Q: What surface of the target, a bacterial BrnT family toxin, does this nanobody cover?

The target: MYDWDDAKREWTLETRGLDFADMDRFDWESALVANDGRADYGEVRFVAIGLLDGETCVVCYTHRGAGIRIISLRKASRKERNLYHGT

The starting nanobody: QVQLVESGGGSVQAGGSLRLSCAASGRTDTLAIMAWFRQAPGKERENVAVIKSPGDITYYAESVKGRFTISRDNAKNTVYLQMNSLKPEDTAVYYCAAGQVYYGKSLRTSDYDYWGQGTQVTVSS

Modelled complex:
């Protein structure tokens, strides 16, 4: 289901306290999802704002077959939290 | 940018089954959500089923739960609606819809960017 670059996962865990492996608990059902509209190396990137263990987070990803590849994971900014919770 | 073509509609007796297909073409890599809607004569278009990316998360209208199944074949860019145990009240034009953005269940027609031409389903007693 989920794939990622191992070095990026480790960096994200060390610097942000967030683990790509926890994405199986991400609340996709209530998430706000959009694509970037731009192709990056021929791939469309998507951004989702949603809840991971009660924290509003932003995940950037691409599709890989039936699954996704996680590019980045971070906590939402104040503006992103307001967009998610206020809309 | 995205074209949707429905097929599989027709006439069937109550209790029968039909499978609708929605083939997507164009910039389908920009799509995050697809859905089926239906419109009976004199009624507003209503959501029937939704399928979201990633994870193929589905939602069904209460009137069709347990009878209809939405599914997707990503290799063919095609979404299906398997309709079992059909009733006369299922008679409608069925529309495929697709969107690049979603929030929540996405049950309104205004939540979708692209629409097919519709396919007639008629269920007789």
């Amino acid at each position: 289901m989920y794939d990622w670059d191992d070095a990026k996962r480790e960096w994200t865990l060390e610097t942000r306290g967030l683990d790509f492996a926890d994405m199986d608990r991400f609340d996709w059902e209530s998430a706000l999802v959009a694509n970037d509209g731009r192709a990056d190396y021929g791939e469309v990137r998507f951004v989702a704002i949603g809840l991971l263990d009660g924290e509003t987070c932003v995940v950037c990803y691409t599709h890989r077959g039936a699954g996704i590849r996680i590019i980045s994971l971070r906590k939402a900014s104040r503006k992103e939290r307001n967009l998610y919770h206020g809309t | 940018q995205v074209q949707l073509v429905e097929s599989g509609g027709g006439s069937v007796q109550a209790g029968g089954s039909l499978r609708l297909s929605c083939a997507a073409s164009g910039r389908t890599d920009t799509l995050a959500i697809m859905a089926w809607f239906r419109q009976a004569p004199g009624k507003e278009r209503e959501n029937v089923a939704v399928i979201k990316s990633p994870g193929d998360i589905t939602y069904y209208a209460e009137s069709v739960k347990g009878r209809f199944t939405i599914s997707r074949d990503n290799a063919k860019n095609t979404v299906y609606l398997q309709m079992n145990s059909l009733k006369p009240e299922d008679t409608a034009v069925y529309y495929c819809a697709a969107g690049q953005v979603y929030y929540g269940k996405s049950l309104r027609t205004s939540d979708y960017d692209y629409w097919g031409q519709g396919t007639q389903v008629t269920v007789s007693s």

A: It covers a strand running from Leu32 to Asn35, neighboring strand residues such as Phe46 and Tyr61, and helical patches around Trp28 and Tyr84. Numbering is sequential along each chain, without an antibody scheme. All structures and binding effects here are computed, not measured.

Q: The starting design is the first incumbent, the best so far. How does Lys52 to Arg in its CDR2 compare?

A: The modelled interaction gets weaker. Lys52 hydrogen-bonds to the backbone of target Glu29, whereas the Arg candidate has no reliable placement. Arg keeps the charge, so its longer, broader tip may be the problem.

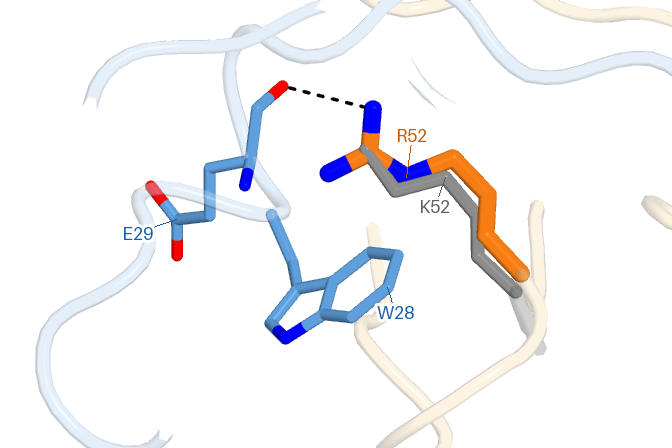
Lys52 to Arg near target Trp28 and Glu29, with the old side chain gray, the new one orange and target residues blue. These views use one predicted model apiece and draw its polar contacts as dashes; some don't hold up in repeat predictions, and the text doesn't count them.

Q: And Asp29 to Leu, in CDR1?

A: It is expected to hurt badly. Asp29 rests against target Val44, and with Leu the binding pose becomes uncertain. Leu would seem a natural partner for valine, so that contact does not explain the loss.

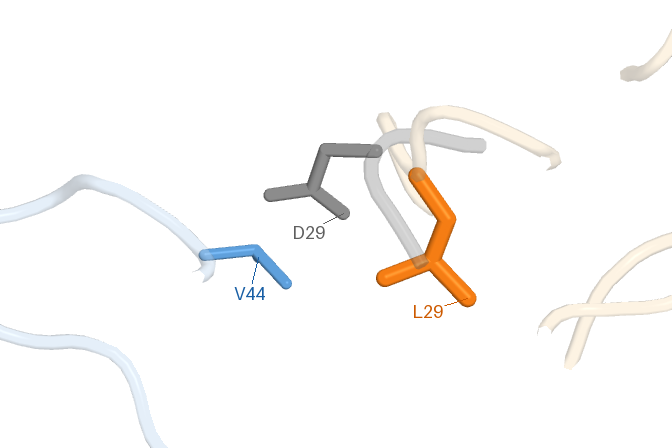
Asp29 to Leu, laid onto the earlier design's pose, beside target Val44.

Q: What does Tyr102 to Leu do in CDR3?

A: The modelled interaction gets much weaker. Tyr102 lies against target Val33 and pairs with it backbone to backbone. Leu could make the same hydrogen bond, yet no dependable pose emerges, suggesting that the ring helps seat the loop.

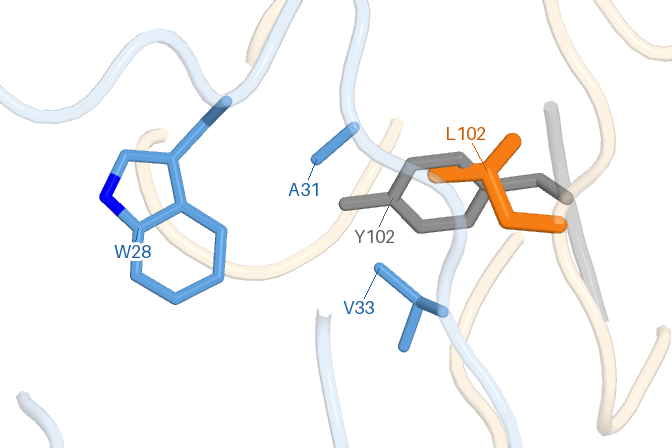
Tyr102 to Leu, with target Trp28, Ala31 and Val33.

Q: How about Pro54 to Glu, in CDR2?

A: This is expected to hurt considerably. Pro54 nestles against target Trp28, Tyr61 and Ile68, a hydrophobic patch that probably suits a compact ring better than a carboxylate. The candidate's position on the target is unresolved.

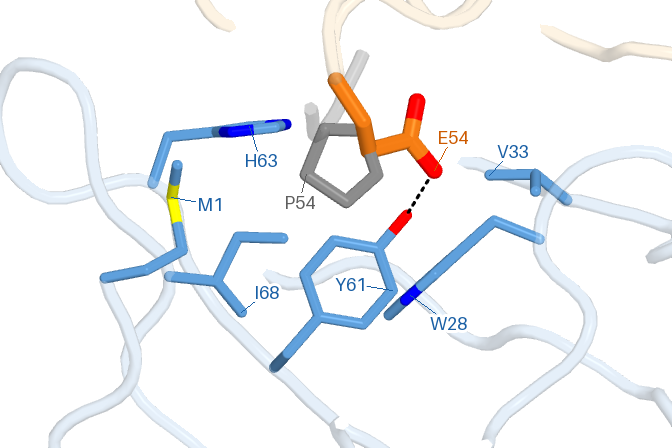
Pro54 to Glu, with target Trp28, Tyr61 and Ile68.

Q: And the smaller Pro54 to Ser?

A: Again the modelled interaction is far weaker, with no trustworthy pose. Ser is uncharged, so charge alone cannot account for both results. It offers the target's aromatic rings little nonpolar surface.

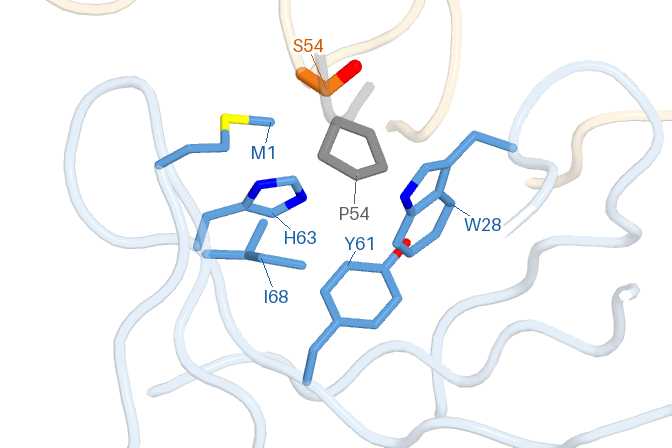
Pro54 to Ser, laid onto the earlier design's pose, near target Trp28, Tyr61 and Ile68.

Q: What happens with Arg27 to Tyr, in CDR1?

A: The modelled interaction weakens sharply. Arg27 only grazes target Val44, yet the Tyr candidate cannot be placed with confidence. So slight a contact leaves the result unexplained.

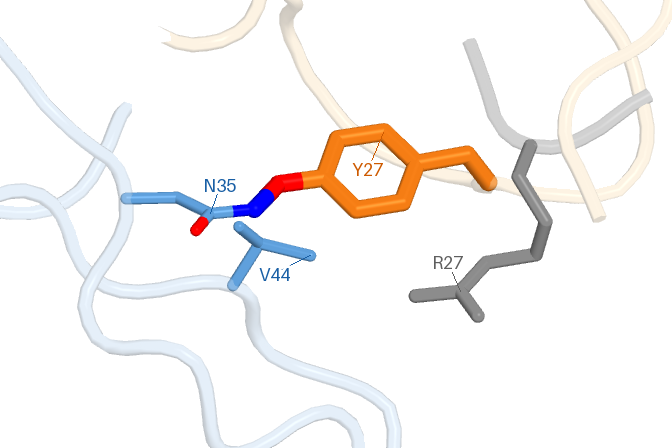
Arg27 to Tyr, near target Asn35 and Val44.

Q: Back in CDR2, what about Pro54 to Gly?

A: It is expected to hurt greatly, and the pose is uncertain. Gly has no side chain to set against target Trp28, Tyr61 and Ile68. Like Glu and Ser, it gives up both proline's nonpolar ring and its backbone rigidity, and either could matter.

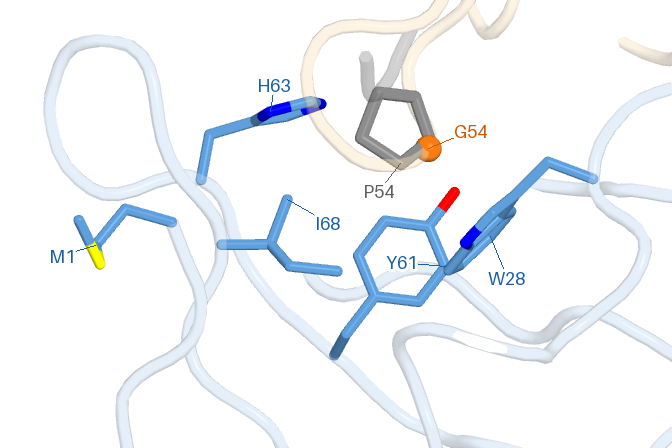
Pro54 to Gly, with target Trp28, Tyr61 and Ile68.

Q: How does Tyr103 to Phe fare in CDR3?

A: The modelled interaction is essentially unchanged, so the incumbent stays. Both rings lie against target Leu32, Tyr84 and Thr87. Phe loses the hydrogen bond to the backbone of Tyr84, which suggests that the hydroxyl adds little.

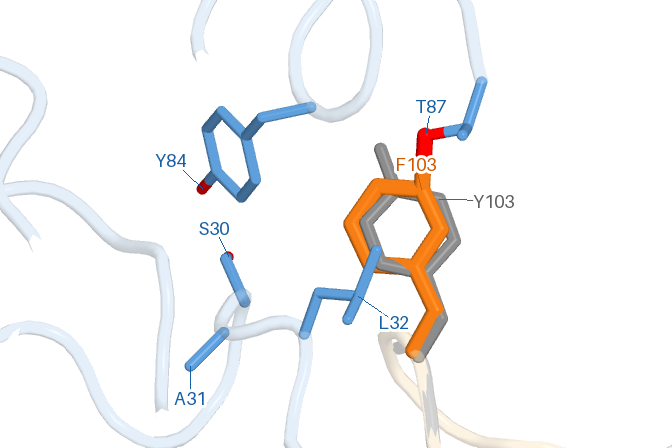
Tyr103 to Phe, with target Leu32, Tyr84 and Thr87.

Q: And Tyr103 to Lys?

A: The modelled interaction gets stronger, and this candidate becomes the incumbent. Lys gives up target Thr87 but still lies along Leu32 and Tyr84, and it hydrogen-bonds to the backbone of Leu83 as well as Tyr84. These sit near a helix end, where exposed carbonyls plausibly welcome a positive charge. Binder Gln100 also gains a backbone pairing with target Asn35.

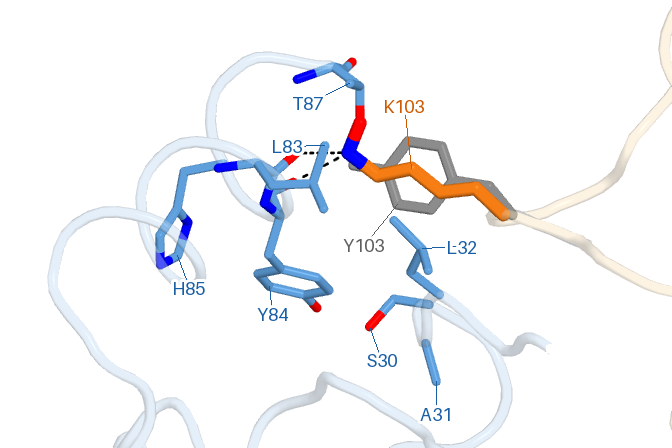
Tyr103 to Lys, with target Leu32, Leu83, Tyr84 and Thr87.

Q: With Lys103 carried forward, what does Lys52 to Ser do?

A: It is expected to hurt a great deal, and no reliable pose remains. Ser is probably too short to reach the backbone of target Glu29. Together with the Arg result, this suggests a need for lysine's particular reach and tip.

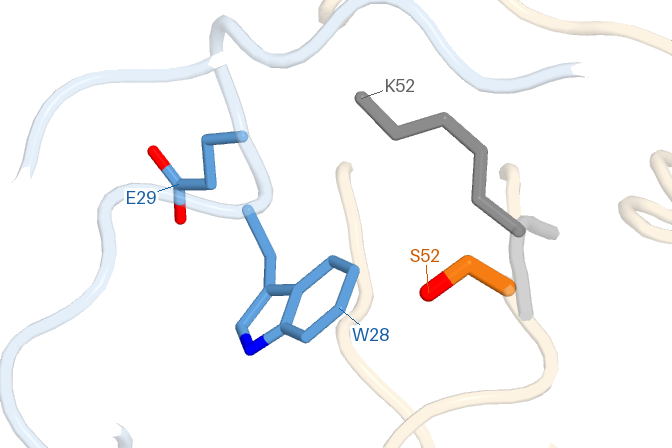
Lys52 to Ser, near target Trp28 and Glu29.

Q: What about Lys103 to Ser?

A: The modelled interaction gets weaker. Ser still touches target Leu32 but loses the packing against Tyr84 and the hydrogen bonds to Leu83 and Tyr84. Binder Gln100 also loses its pairing with target Asn35. Ser appears too short to bridge strand and helix as Tyr, Phe and Lys do.

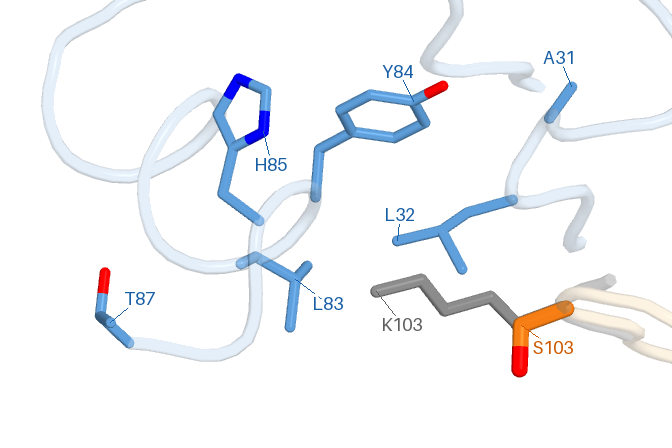
Lys103 to Ser, with target Leu32, Leu83 and Tyr84.

Q: How does Ala32 to Met, in CDR1, turn out?

A: The modelled interaction is much weaker. Ala32 just brushes target Val33 and Phe46, and with Met the pose is in doubt. The long side chain may overfill the gap.

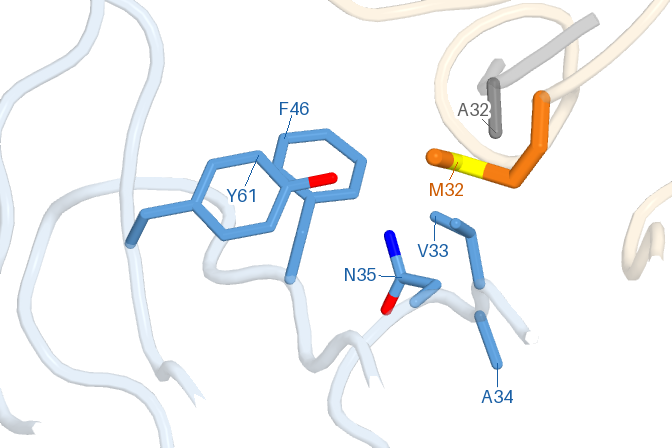
Ala32 to Met, near target Val33 and Phe46.

Q: And Tyr102 to Asp?

A: That is expected to hurt severely, leaving no convincing pose. Asp would put a charge where the ring covers nonpolar target Val33. Since Leu also fares poorly, hydrophobicity alone seems insufficient here.

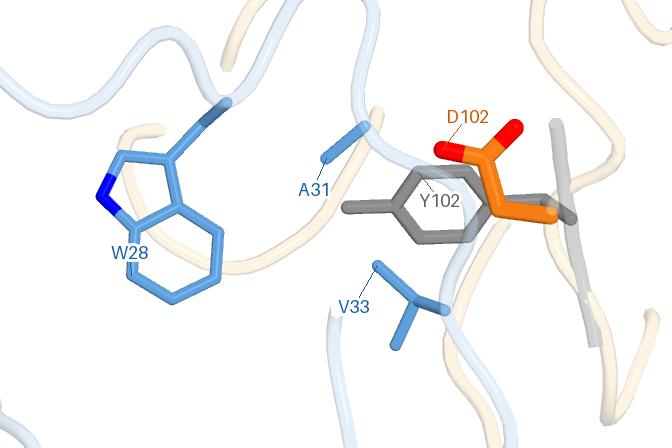
Tyr102 to Asp, with target Trp28, Ala31 and Val33.

Q: What does Thr30 to Ser do in CDR1?

A: The modelled interaction becomes far weaker. In the incumbent, Thr30 lightly touches target Asn35, Val44 and Phe46, while Ser makes a backbone hydrogen bond to Asn35. These contacts do not explain the drop, though threonine's methyl might help shape the loop.

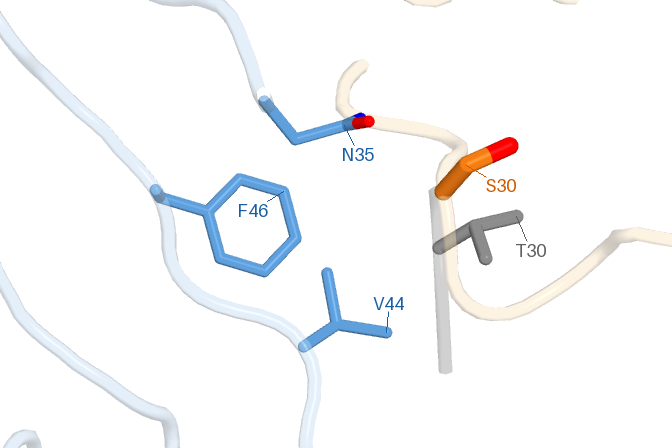
Thr30 to Ser, with target Asn35, Val44 and Phe46.

Q: How about Gly55 to Met, in CDR2?

A: The modelled interaction gets much stronger, making this the new incumbent. Gly55 hardly reaches target Met1, whereas Met settles against Tyr2 and Trp28. Its flexible, sulfur-containing chain suits aromatic faces and probably extends the hydrophobic contact beside binder Pro54. Binder Thr30 also now presses against target Asn35.

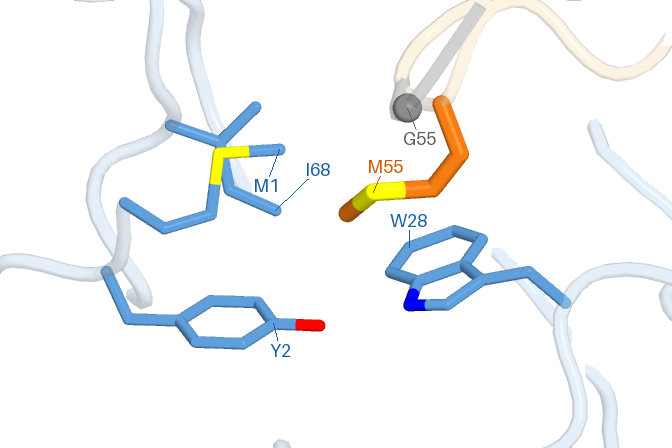
Gly55 to Met, with target Met1, Tyr2 and Trp28.

Q: With Met55 and Lys103 in place, what does Val101 to Ser do in CDR3?

A: It is expected neither to help nor to hurt, so Val stays. Both residues contact target Ala34, although binder Thr30 loses its packing against target Asn35. The small Ala34 apparently does not demand a hydrophobic partner.

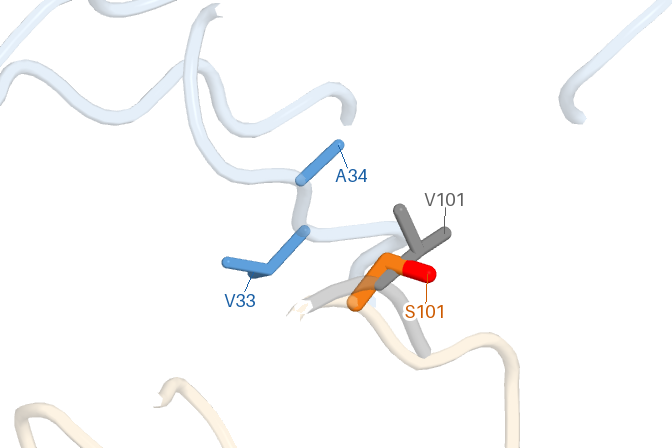
Val101 to Ser, beside target Val33 and Ala34.

Q: And Gly104 to Lys, in the same loop?

A: The modelled interaction stays about level, and the incumbent holds. Gly104 skims target Ala31, while Lys reaches Ser30 and Tyr84. However, binder Lys103 loses target Leu32, binder Gln100 loses its pairing with target Asn35, and binder Thr30 trades packing against Asn35 for a backbone hydrogen bond. Gains and losses seem to cancel.

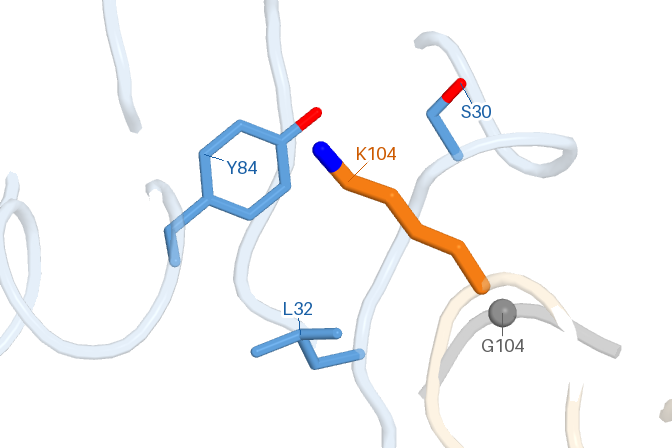
Gly104 to Lys, with target Ser30, Leu32 and Tyr84.

Q: What about Ala32 to Val?

A: It is expected to help, and the candidate takes over as incumbent. By now Ala32 rests against target Phe46, and Val keeps that contact while adding Val33. A short, branched side chain seems to fill a space that the longer Met, tried on an earlier incumbent, may crowd.

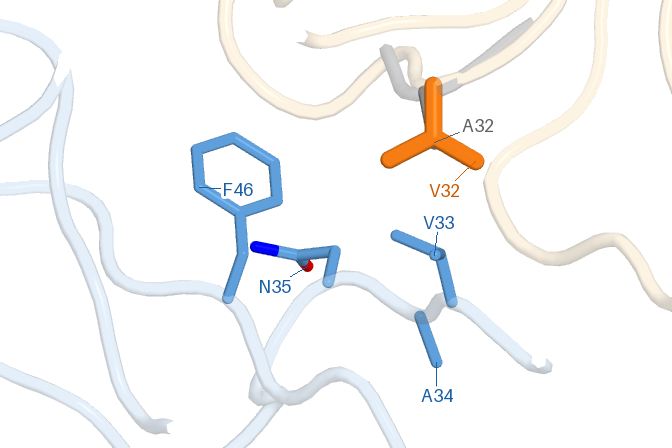
Ala32 to Val, with target Val33 and Phe46.

Q: Which design is best overall?

A: The one combining Tyr103 to Lys, Gly55 to Met and Ala32 to Val. Its modelled interaction is far stronger than the starting design's, and its interface is confidently predicted.

The final nanobody: QVQLVESGGGSVQAGGSLRLSCAASGRTDTLVIMAWFRQAPGKERENVAVIKSPMDITYYAESVKGRFTISRDNAKNTVYLQMNSLKPEDTAVYYCAAGQVYKGKSLRTSDYDYWGQGTQVTVSS

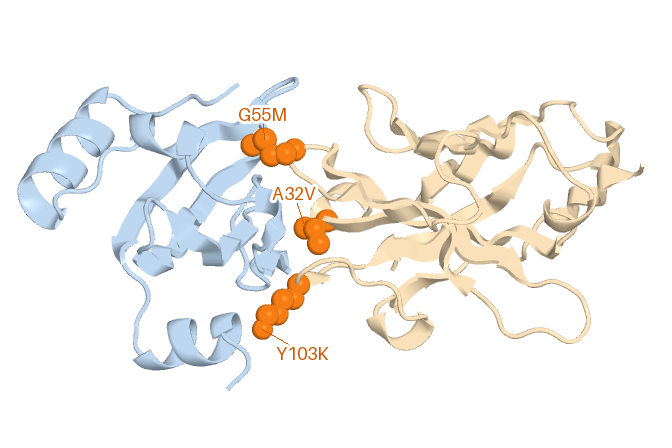
The whole final complex, with the target pale blue, the binder pale orange and the side chains that differ from the start as orange spheres.

Q: What does this target want from a binder?

A: The predictions favor nonpolar cover around target Trp28, with binder Pro54 also meeting Tyr61 and Ile68, Met55 reaching Met1 and Tyr2, and Ile57 alongside. Along the target's strand, they favor backbone pairing from binder Gln100 to Asn35 and from Tyr102 to Val33, with the aromatic ring kept. A compact hydrophobic Val at binder position 32 suits target Val33 and Phe46. Lysines at 52 and 103 suit the target's backbone, at Glu29 and at Leu83 and Tyr84 respectively.

The predictions argue against shortening either lysine, using Arg at 52, putting Glu, Ser or Gly at 54, using Leu or Asp at 102, or placing Met at 32. They also favor keeping binder Arg27, Asp29 and Thr30, although the contacts do not show why. Ser at 101 and Lys at 104 are tolerated but bring no predicted gain.